Researcher: The target is a reactive intermediate/imine deaminase from an unclassified Microbacterium: MGDITYLGAREDRNFTPAVIAGGLVHVSGQASVDLETGAIISGTFEEEMRRCVANLETLLVAAGSSLRHVVRIGAFVTAEDQIPEYNRIYRELFAHPRPARTTWVSPLESVKVELDAVAVLARP

The starting binder is a nanobody, numbered sequentially along its chain: QVQLQESGGGLVQAGGSLRLSCAASGRNLYTLPTGWFRQAPGKEREFVAAILESLGIRNYADSVKGRFTISRDNAKNTVYLQMNSLKPEDTAVYYCAAHRNPVTTRTEFYWGQGTQVTVSS

Structure prediction before any mutation:
């Protein structure tokens, strides 16, 4: 049976930043935050989405993976009128062939977009 | 922008230890995934270990778990790989790498020049 590796787990955290199991990396939802302090960094939708994806990539790389190895994206945006901009930026950041994806329109407390990911390990 | 300088490689007998260092200039590595890859002759480059100090993350390849330890000295902006219980199979060129957190998607890592580790039986 495969081992499970919990990257960045702490008893005082409600979630683990990244979990490796069965050759897959599961990354908790990322948003426009400073990864060191957890502080929200507000901006335009584009600024927040780019930071969100940069944070996602940071965790994937620490887990031995990369954006190129993402197989599934879950995304939350706050309004339907953001979808065209979200898709434009998404197509720039995720090259063909793109991951499986679900996008929800849902309130987010203090951010404009949040993404989680599943990736395969990028071990050569 | 970031330059990485490895040191600490060499020849060592099986069962021995070495400590590799990776000194960075140009940027603080505290918030960047940083780590080590290795490449043996005729083989593909493989992941060895990574540290993301700001989140307290240390990750190891299965083949080195329990034998190698990655660490960081914040004051020196330097990442270390302590390699214990070395085996002939650990013989490789070891490369330091730091994630290039891109505004673009073009390049994902800064790489050092590599340092040779040779483990004799």
């Amino acid at each position: 049976m495969g081992d499970i590796t919990y990257l960045g787990a702490r008893e005082d955290r409600n979630f683990t930043p990244a979990v490796i199991a069965g050759g897959l990396v599961h990354v908790s939802g990322q948003a426009s935050v400073d990864l060191e302090t957890g502080a929200i960094i507000s901006g335009t939708f584009e600024e927040e989405m780019r930071r969100c994806v940069a944070n996602l990539e940071t965790l994937l790389v620490a887990a031995g993976s990369s954006l190129r190895h993402v197989v599934r994206i879950g995304a939350f945006v706050t309004a339907e009128d953001q979808i065209p901009e979200y898709n434009r930026i998404y197509r720039e950041l995720f090259a063909h062939p793109r991951p499986a994806r679900t996008t929800w329109v849902s309130p987010l407390e203090s951010v404009k977009v949040e993404l989680d990911a599943v990736a395969v390990l990028a071990r050569p | 922008q970031v330059q990485l300088q490895e040191s600490g490689g060499g020849l060592v007998q099986a069962g021995g230890s070495l400590r590799l260092s990776c000194a960075a200039s140009g940027r603080n590595l505290y918030t960047l995934p940083t780590g080590w890859f290795r490449q043996a002759p005729g083989k593909e480059r493989e992941f060895v270990a990574a540290i993301l100090e700001s989140l307290g993350i240390r990750n190891y390849a299965d083949s080195v778990k329990g034998r190698f330890t990655i660490s960081r000295d914040n004051a020196k902006n330097t990442v270390y790989l302590q390699m214990n219980s070395l085996k002939p199979e650990d013989t490789a060129v070891y490369y330091c790498a730091a994630h290039r957190n891109p505004v673009t998607t073009r390049t994902e890592f800064y790489w050092g020049q590599g340092t040779q580790v040779t483990v004799s039986s």

How does it sit?

Modeller: The structures and binding changes here are all computed, not measured. Binder residues Pro33, Leu52, His99 and Phe109 cover a target helix carrying Glu57, Thr58, Val61 and Ala62. The binder's Asn59 hydrogen-bonds to that helix's end, while Tyr30, Ser54 and Leu55 meet the target's Leu35–Glu36 loop. Each variant is compared with the reference, the best design so far.

Researcher: In CDR1, Leu32 has no lasting contact, and Pro33 rests on target Thr58, Val61 and Ala62. Do Leu32 to His and Pro33 to Val strengthen or weaken binding?

Modeller: They are predicted to strengthen it, making this the reference. Val33 covers the same patch and His32 makes no steady contact, but binder Asn101 now hydrogen-bonds to target Glu57. The loops may settle better, though neither swap can be credited alone.

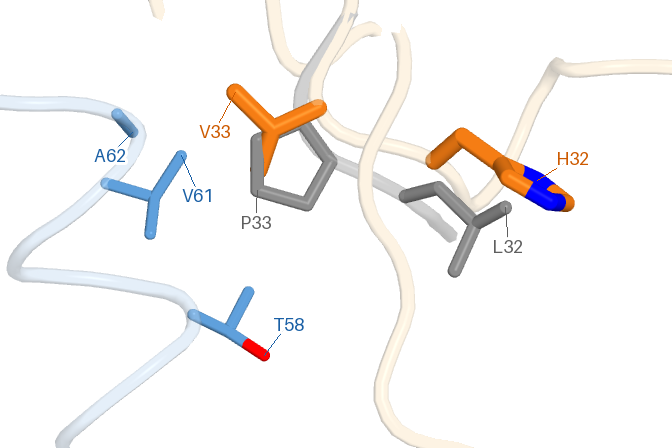
Pro33 to Val and Leu32 to His near target Thr58, Val61 and Ala62, with old side chains gray, new ones orange and target residues blue. Here and below, any dashes link polar atoms that lie close in one sampled model; only those that persist from model to model count as bonds in the text.

Researcher: In CDR2, Ala50 touches target Ala62, while Asn59 touches Leu7 and bonds to the Ala62 and Ala63 backbone. Is binding enhanced by Ala50 to Asp with Asn59 to Tyr?

Modeller: No, predicted binding is greatly diminished, and no reliable pose emerges. Burying a charge and losing the asparagine's bonds are both plausible causes.

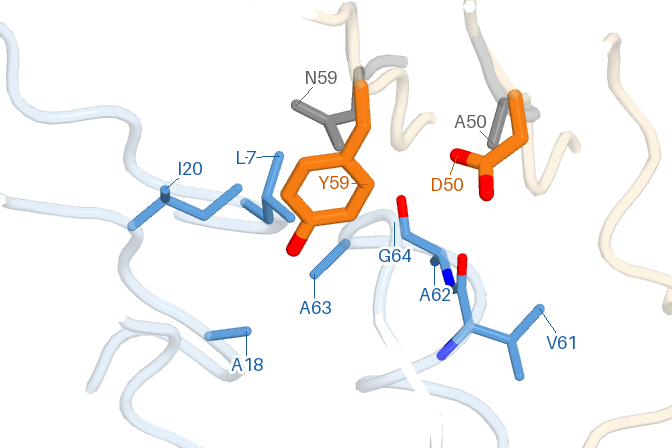
Asn59 to Tyr and Ala50 to Asp, overlaid on the earlier pose near target Leu7, Ala62 and Ala63.

Researcher: In CDR3, Val103 lies against target Arg50 and Arg51, and Thr105 has no stable partner. How do Val103 to Gly and Thr105 to Ser affect recognition?

Modeller: Predicted recognition improves, so both carry forward. The backbones of Gly103 and Ser105 bond to target Glu57 and Arg68 respectively, although binder Asn101 loses its bond. Smaller side chains may let the main chain approach.

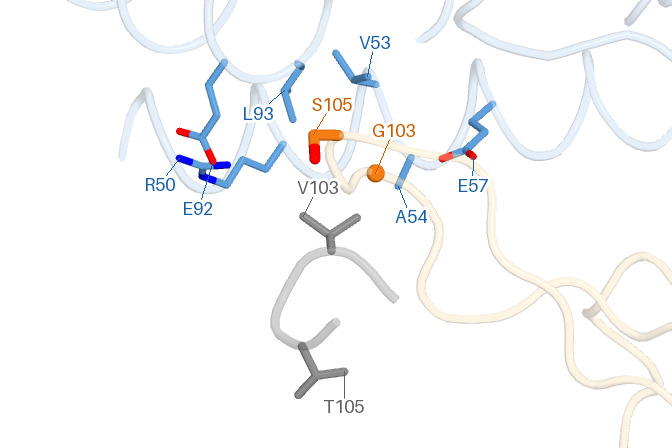
Val103 to Gly and Thr105 to Ser near target Arg50 and Glu57, with the old binder overlaid on the new pose.

Researcher: CDR2's Leu55 grazes target Gly8, Arg13, Leu35 and Leu59, while Asn101 is now free. Do Leu55 to Phe and Asn101 to Pro gain or lose affinity?

Modeller: They lose predicted affinity. Phe55 packs against target Pro17, Leu35 and Leu59, and its backbone bonds to Arg13. Pro101 finds no partner, however, and binder Gly103 loses its bond to target Glu57, which may outweigh the packing.

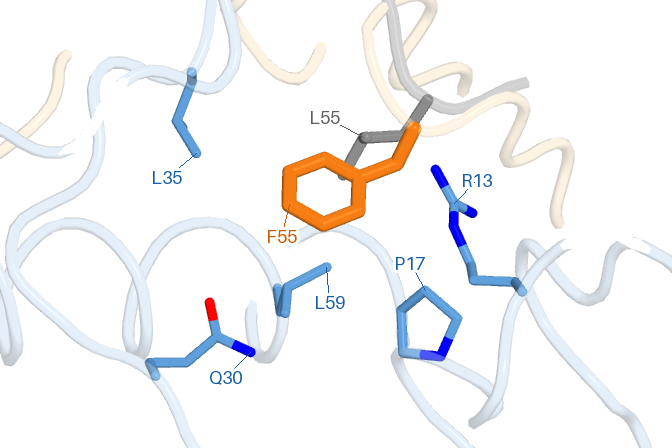
Leu55 to Phe among target Arg13, Pro17, Leu35 and Leu59.

Researcher: CDR3's Arg106 only brushes target Glu57 and Arg68. Does Arg106 to Glu, paired with Leu55 to Phe, strengthen or weaken the complex?

Modeller: Neither, in the prediction, so the reference stays. Phe55 makes the same new contacts and Glu106 remains peripheral. Extra packing evidently need not help.

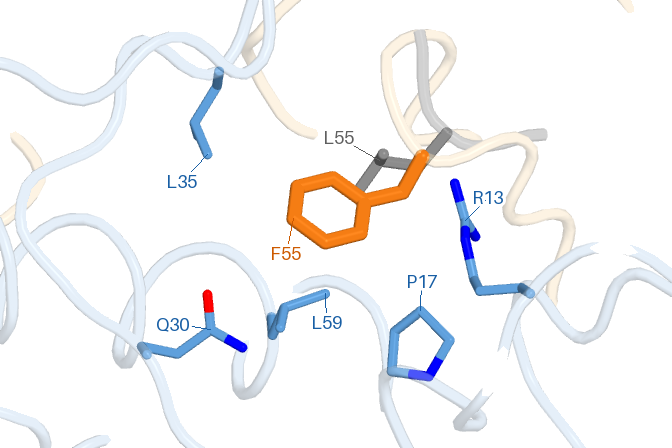
Leu55 to Phe beside target Pro17, Leu35 and Leu59.

Researcher: Thr31 leans on target Glu36, and Arg100 has no steady contact. Are Thr31 to Ala and Arg100 to Lys predicted to strengthen or weaken binding?

Modeller: Predicted binding stays about the same. Ala31 touches target Leu35 and Glu36, and Lys100 stays free, suggesting that neither original side chain is essential.

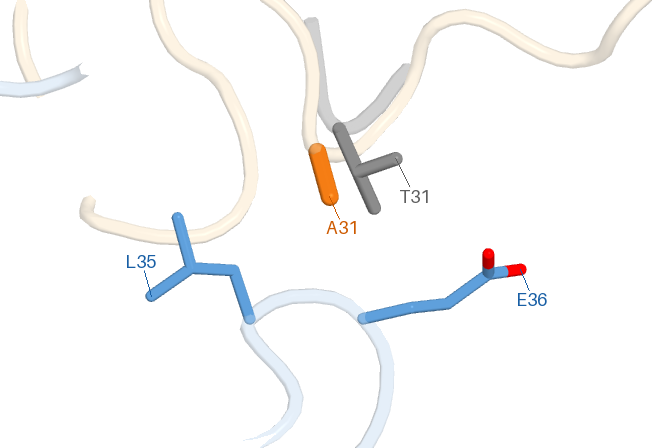
Thr31 to Ala beside target Leu35 and Glu36.

Researcher: Leu52 sits on target Thr58 and Ala62. Is binding enhanced by Leu52 to Val with Leu55 to Phe?

Modeller: No, it is predicted to fall sharply. Phe55 behaves as before, but the shorter Val52 no longer reaches target Ala62. Since Phe55 was tolerated in another pairing, that gap is the likelier cause.

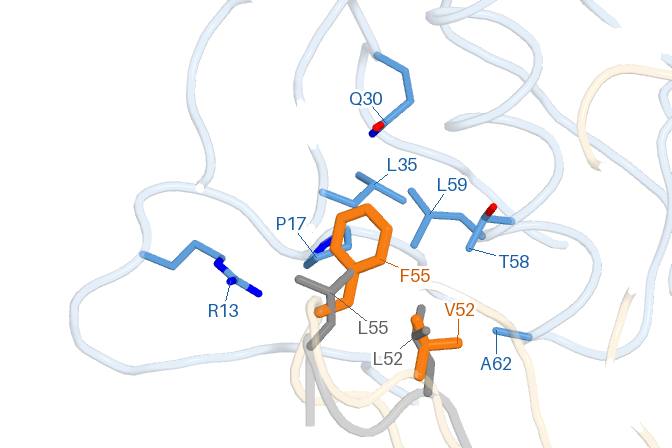
Leu55 to Phe and Leu52 to Val near target Leu35, Thr58, Leu59 and Ala62.

Researcher: Gly103 and Ser105 hold target Glu57 and Arg68 through their backbones. What do Gly103 to Met and Ser105 to Val do to recognition?

Modeller: Predicted recognition suffers. Met103 lies against target Arg50 and Arg51, as valine did, and both backbone bonds vanish. Bulk here seems to hold the loop away.

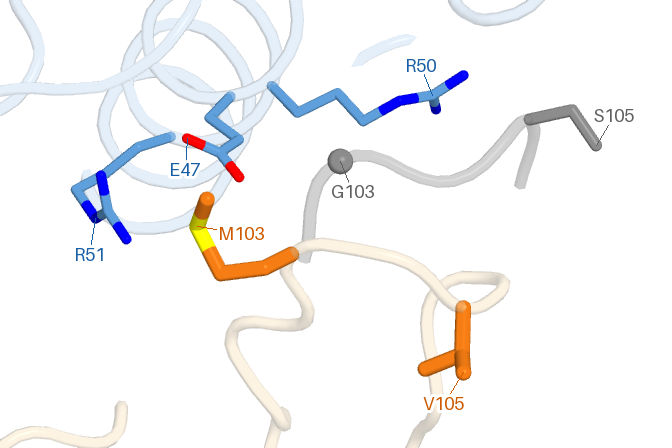
Gly103 to Met and Ser105 to Val near target Arg50 and Arg51, with the old binder overlaid on the new pose.

Researcher: In CDR2, Ser54 touches target Glu36 and Arg58 skims Leu7. Do Ser54 to Ala and Arg58 to Met gain or lose affinity?

Modeller: Neither; predicted affinity is conserved. Ala54 only grazes target Leu35 and Glu36, and Met58 still skims Leu7, so these contacts probably contribute little.

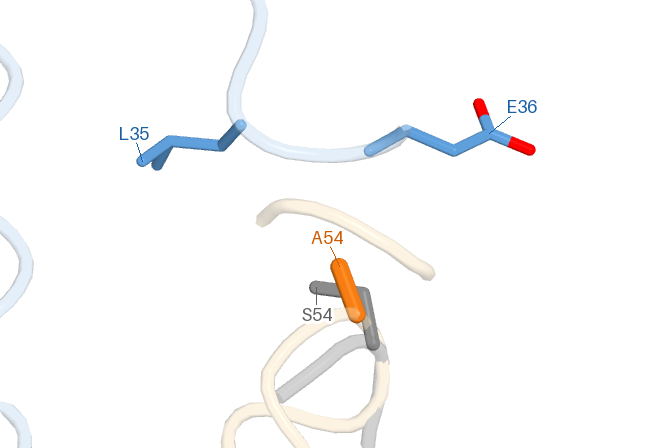
Ser54 to Ala beside target Leu35 and Glu36.

Researcher: Tyr30 rests on target Glu36, and Leu52 on Thr58 and Ala62. Do Tyr30 to Trp and Leu52 to Asn strengthen or weaken the complex?

Modeller: They weaken the modelled complex greatly. Trp30 loses contact, and Asn52 hardly reaches target Thr58. A short polar group probably covers this patch poorly, though either swap could be responsible.

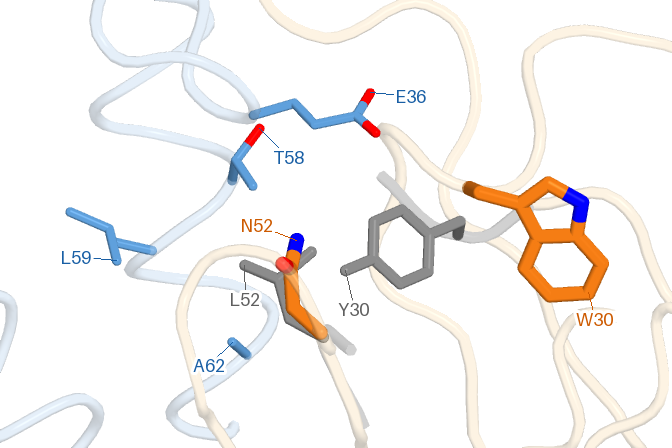
Leu52 to Asn and Tyr30 to Trp near target Glu36, Thr58 and Ala62.

Researcher: CDR3's His99 bonds to target Glu57 and touches Val61. Is His99 to Val, with Tyr30 to His beside target Glu36, predicted to strengthen or weaken binding?

Modeller: It is predicted to weaken it severely. His30 gains a bond to target Glu36, but Val99 keeps only Val61. Valine cannot hydrogen-bond to the Glu57 carboxylate, which is probably the costly part.

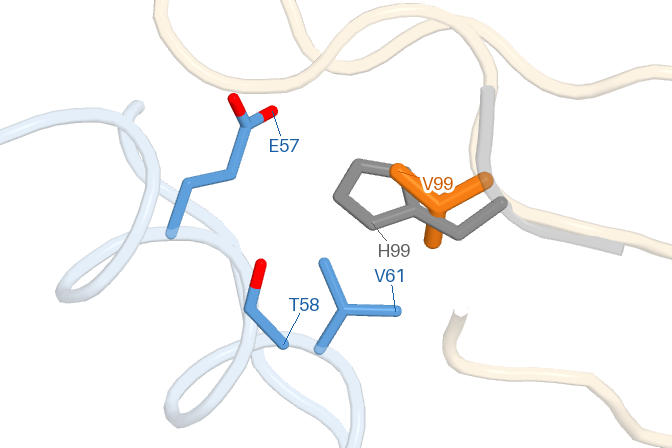
His99 to Val beside target Glu57, Thr58 and Val61.

Researcher: Ala50 now just brushes target Ala62, and Gly103 bonds to Glu57. Is binding enhanced by Ala50 to Lys with Gly103 to Thr?

Modeller: No, predicted binding drops steeply, with no dependable pose to interpret. Both swaps enlarge small residues, so crowding is one possibility.

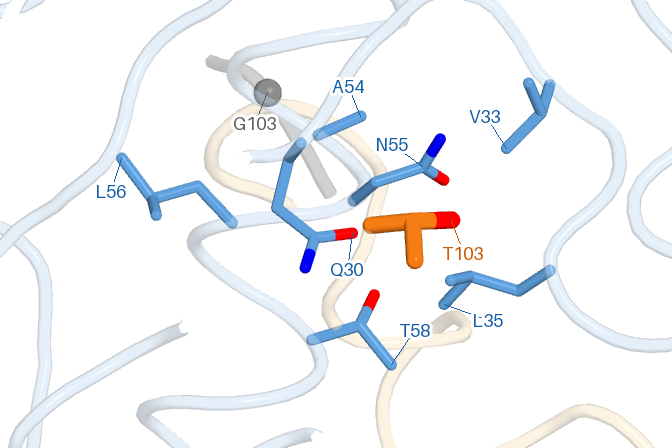
Gly103 to Thr, overlaid on the earlier pose near target Ala54, Asn55 and Thr58.

Researcher: Thr31 touches target Glu36, and Val33 covers Thr58, Val61 and Ala62. How do Thr31 to Asn and Val33 to His affect recognition?

Modeller: Predicted recognition suffers badly. Asn31 barely meets the target, His33 misses its Ala62, and the pose shifts, breaking binder His99's bond to target Glu57. The larger, polar ring may fit poorly against the helix.

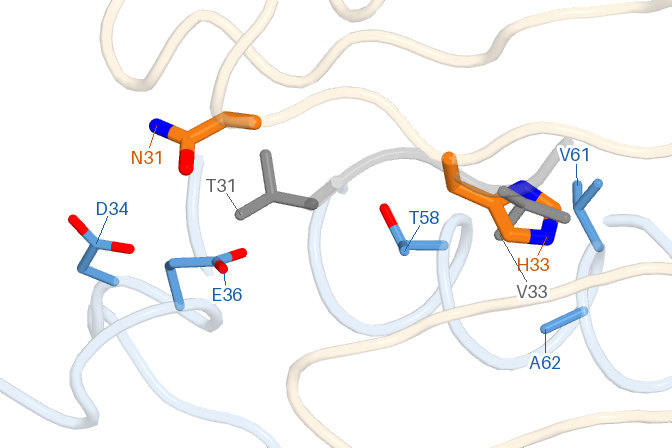
Val33 to His and Thr31 to Asn near target Glu36, Thr58, Val61 and Ala62.

Researcher: Arg58 skims target Leu7, and Asn59 bonds to the Ala62 and Ala63 backbone. Do Arg58 to Ile and Asn59 to Met gain or lose affinity?

Modeller: They lose much predicted affinity. Ile58 stays marginal, while Met59 packs against target Leu7 and Ile20 without those bonds. A helix end exposes backbone carbonyls, which an amide can satisfy and methionine cannot, so position 59 is the likelier cause.

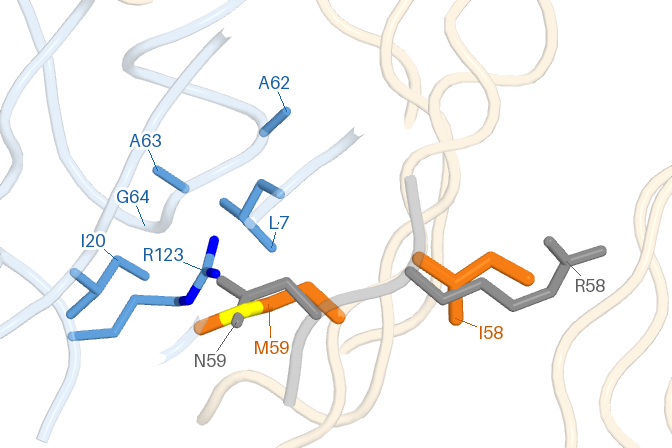
Asn59 to Met and Arg58 to Ile near target Leu7, Ile20, Ala62 and Ala63.

Researcher: Asn101 is free, and Pro102 rests on target Ala54. Do Asn101 to Pro and Pro102 to Thr strengthen or weaken the complex?

Modeller: They strengthen the modelled complex, giving a new reference. Thr102 bonds to target Glu57 through both backbone and hydroxyl, which proline cannot do, while Pro101 only grazes it. Binder Leu55 also gains a backbone bond to target Arg13. Pro101 appeared in a weaker variant earlier, so Thr102, or the pairing, probably matters.

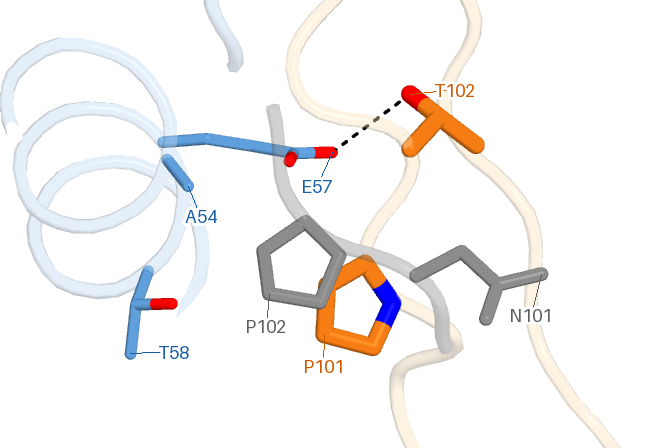
Pro102 to Thr and Asn101 to Pro beside target Ala54, Glu57 and Thr58.

Researcher: Ser54 grazes target Leu35 and Glu36, and CDR3's Phe109 lies on Val61. Are Ser54 to Leu and Phe109 to Leu predicted to strengthen or weaken binding?

Modeller: They are predicted to weaken it greatly. Leu54 packs against that target loop, but Leu109 loses Val61, suggesting that the aromatic ring's reach matters.

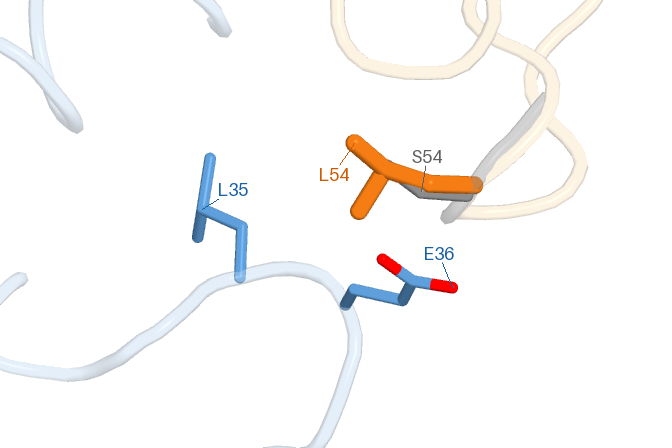
Ser54 to Leu beside target Leu35 and Glu36.

Researcher: Leu52 covers target Thr58 and Ala62, and Phe109 covers Val61. Is binding enhanced by Leu52 to Gln with Phe109 to Ile?

Modeller: No, predicted binding is diminished. Gln52 keeps only target Thr58, Ile109 loses contact, and binder Asn59 drops its bond to target Ala63. Poorer hydrophobic cover of the helix is the likely reason.

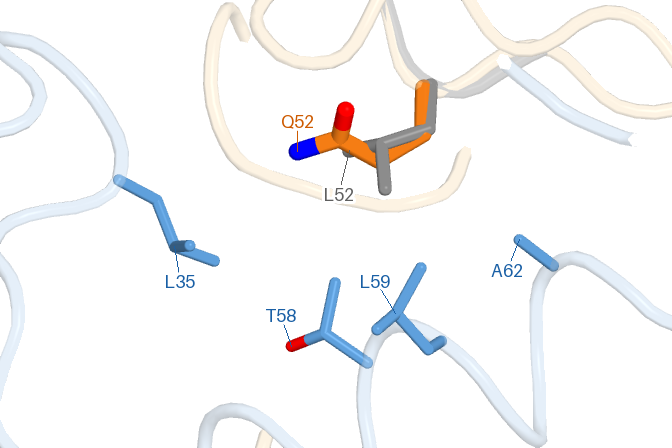
Leu52 to Gln near target Thr58, Leu59 and Ala62.

Researcher: Which design is best overall?

Modeller: The one carrying His32, Val33, Pro101, Thr102, Gly103 and Ser105, which has a confidently modelled interface and is predicted to bind far better than the start: QVQLQESGGGLVQAGGSLRLSCAASGRNLYTHVTGWFRQAPGKEREFVAAILESLGIRNYADSVKGRFTISRDNAKNTVYLQMNSLKPEDTAVYYCAAHRPTGTSRTEFYWGQGTQVTVSS

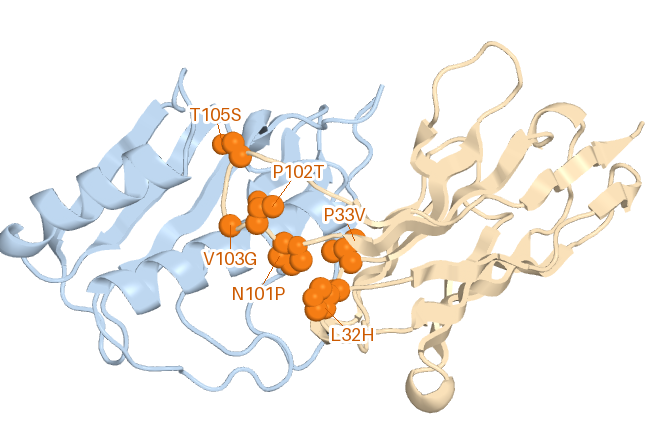
The final complex, with the target pale blue, the binder pale orange and changed side chains as orange spheres.

Researcher: What does this target want from a binder?

Modeller: The swaps came in pairs, so individual roles are inferred. The predictions favor hydrophobic cover of target Thr58, Val61 and Ala62 by a compact Val33, a leucine at 52 and an aromatic Phe109. They favor hydrogen-bond donors around target Glu57, from His99, Thr102 and the Gly103 backbone, and Asn59's amide at the helix end. A small Ser105 suits the spot beside target Arg68, Leu93 and Ala95.

They disfavor charge at binder position 50, bulk at 33 or 103, shorter or polar residues at 52, smaller aliphatics at 109, and trading the hydrogen bonds at 59 or 99 for packing.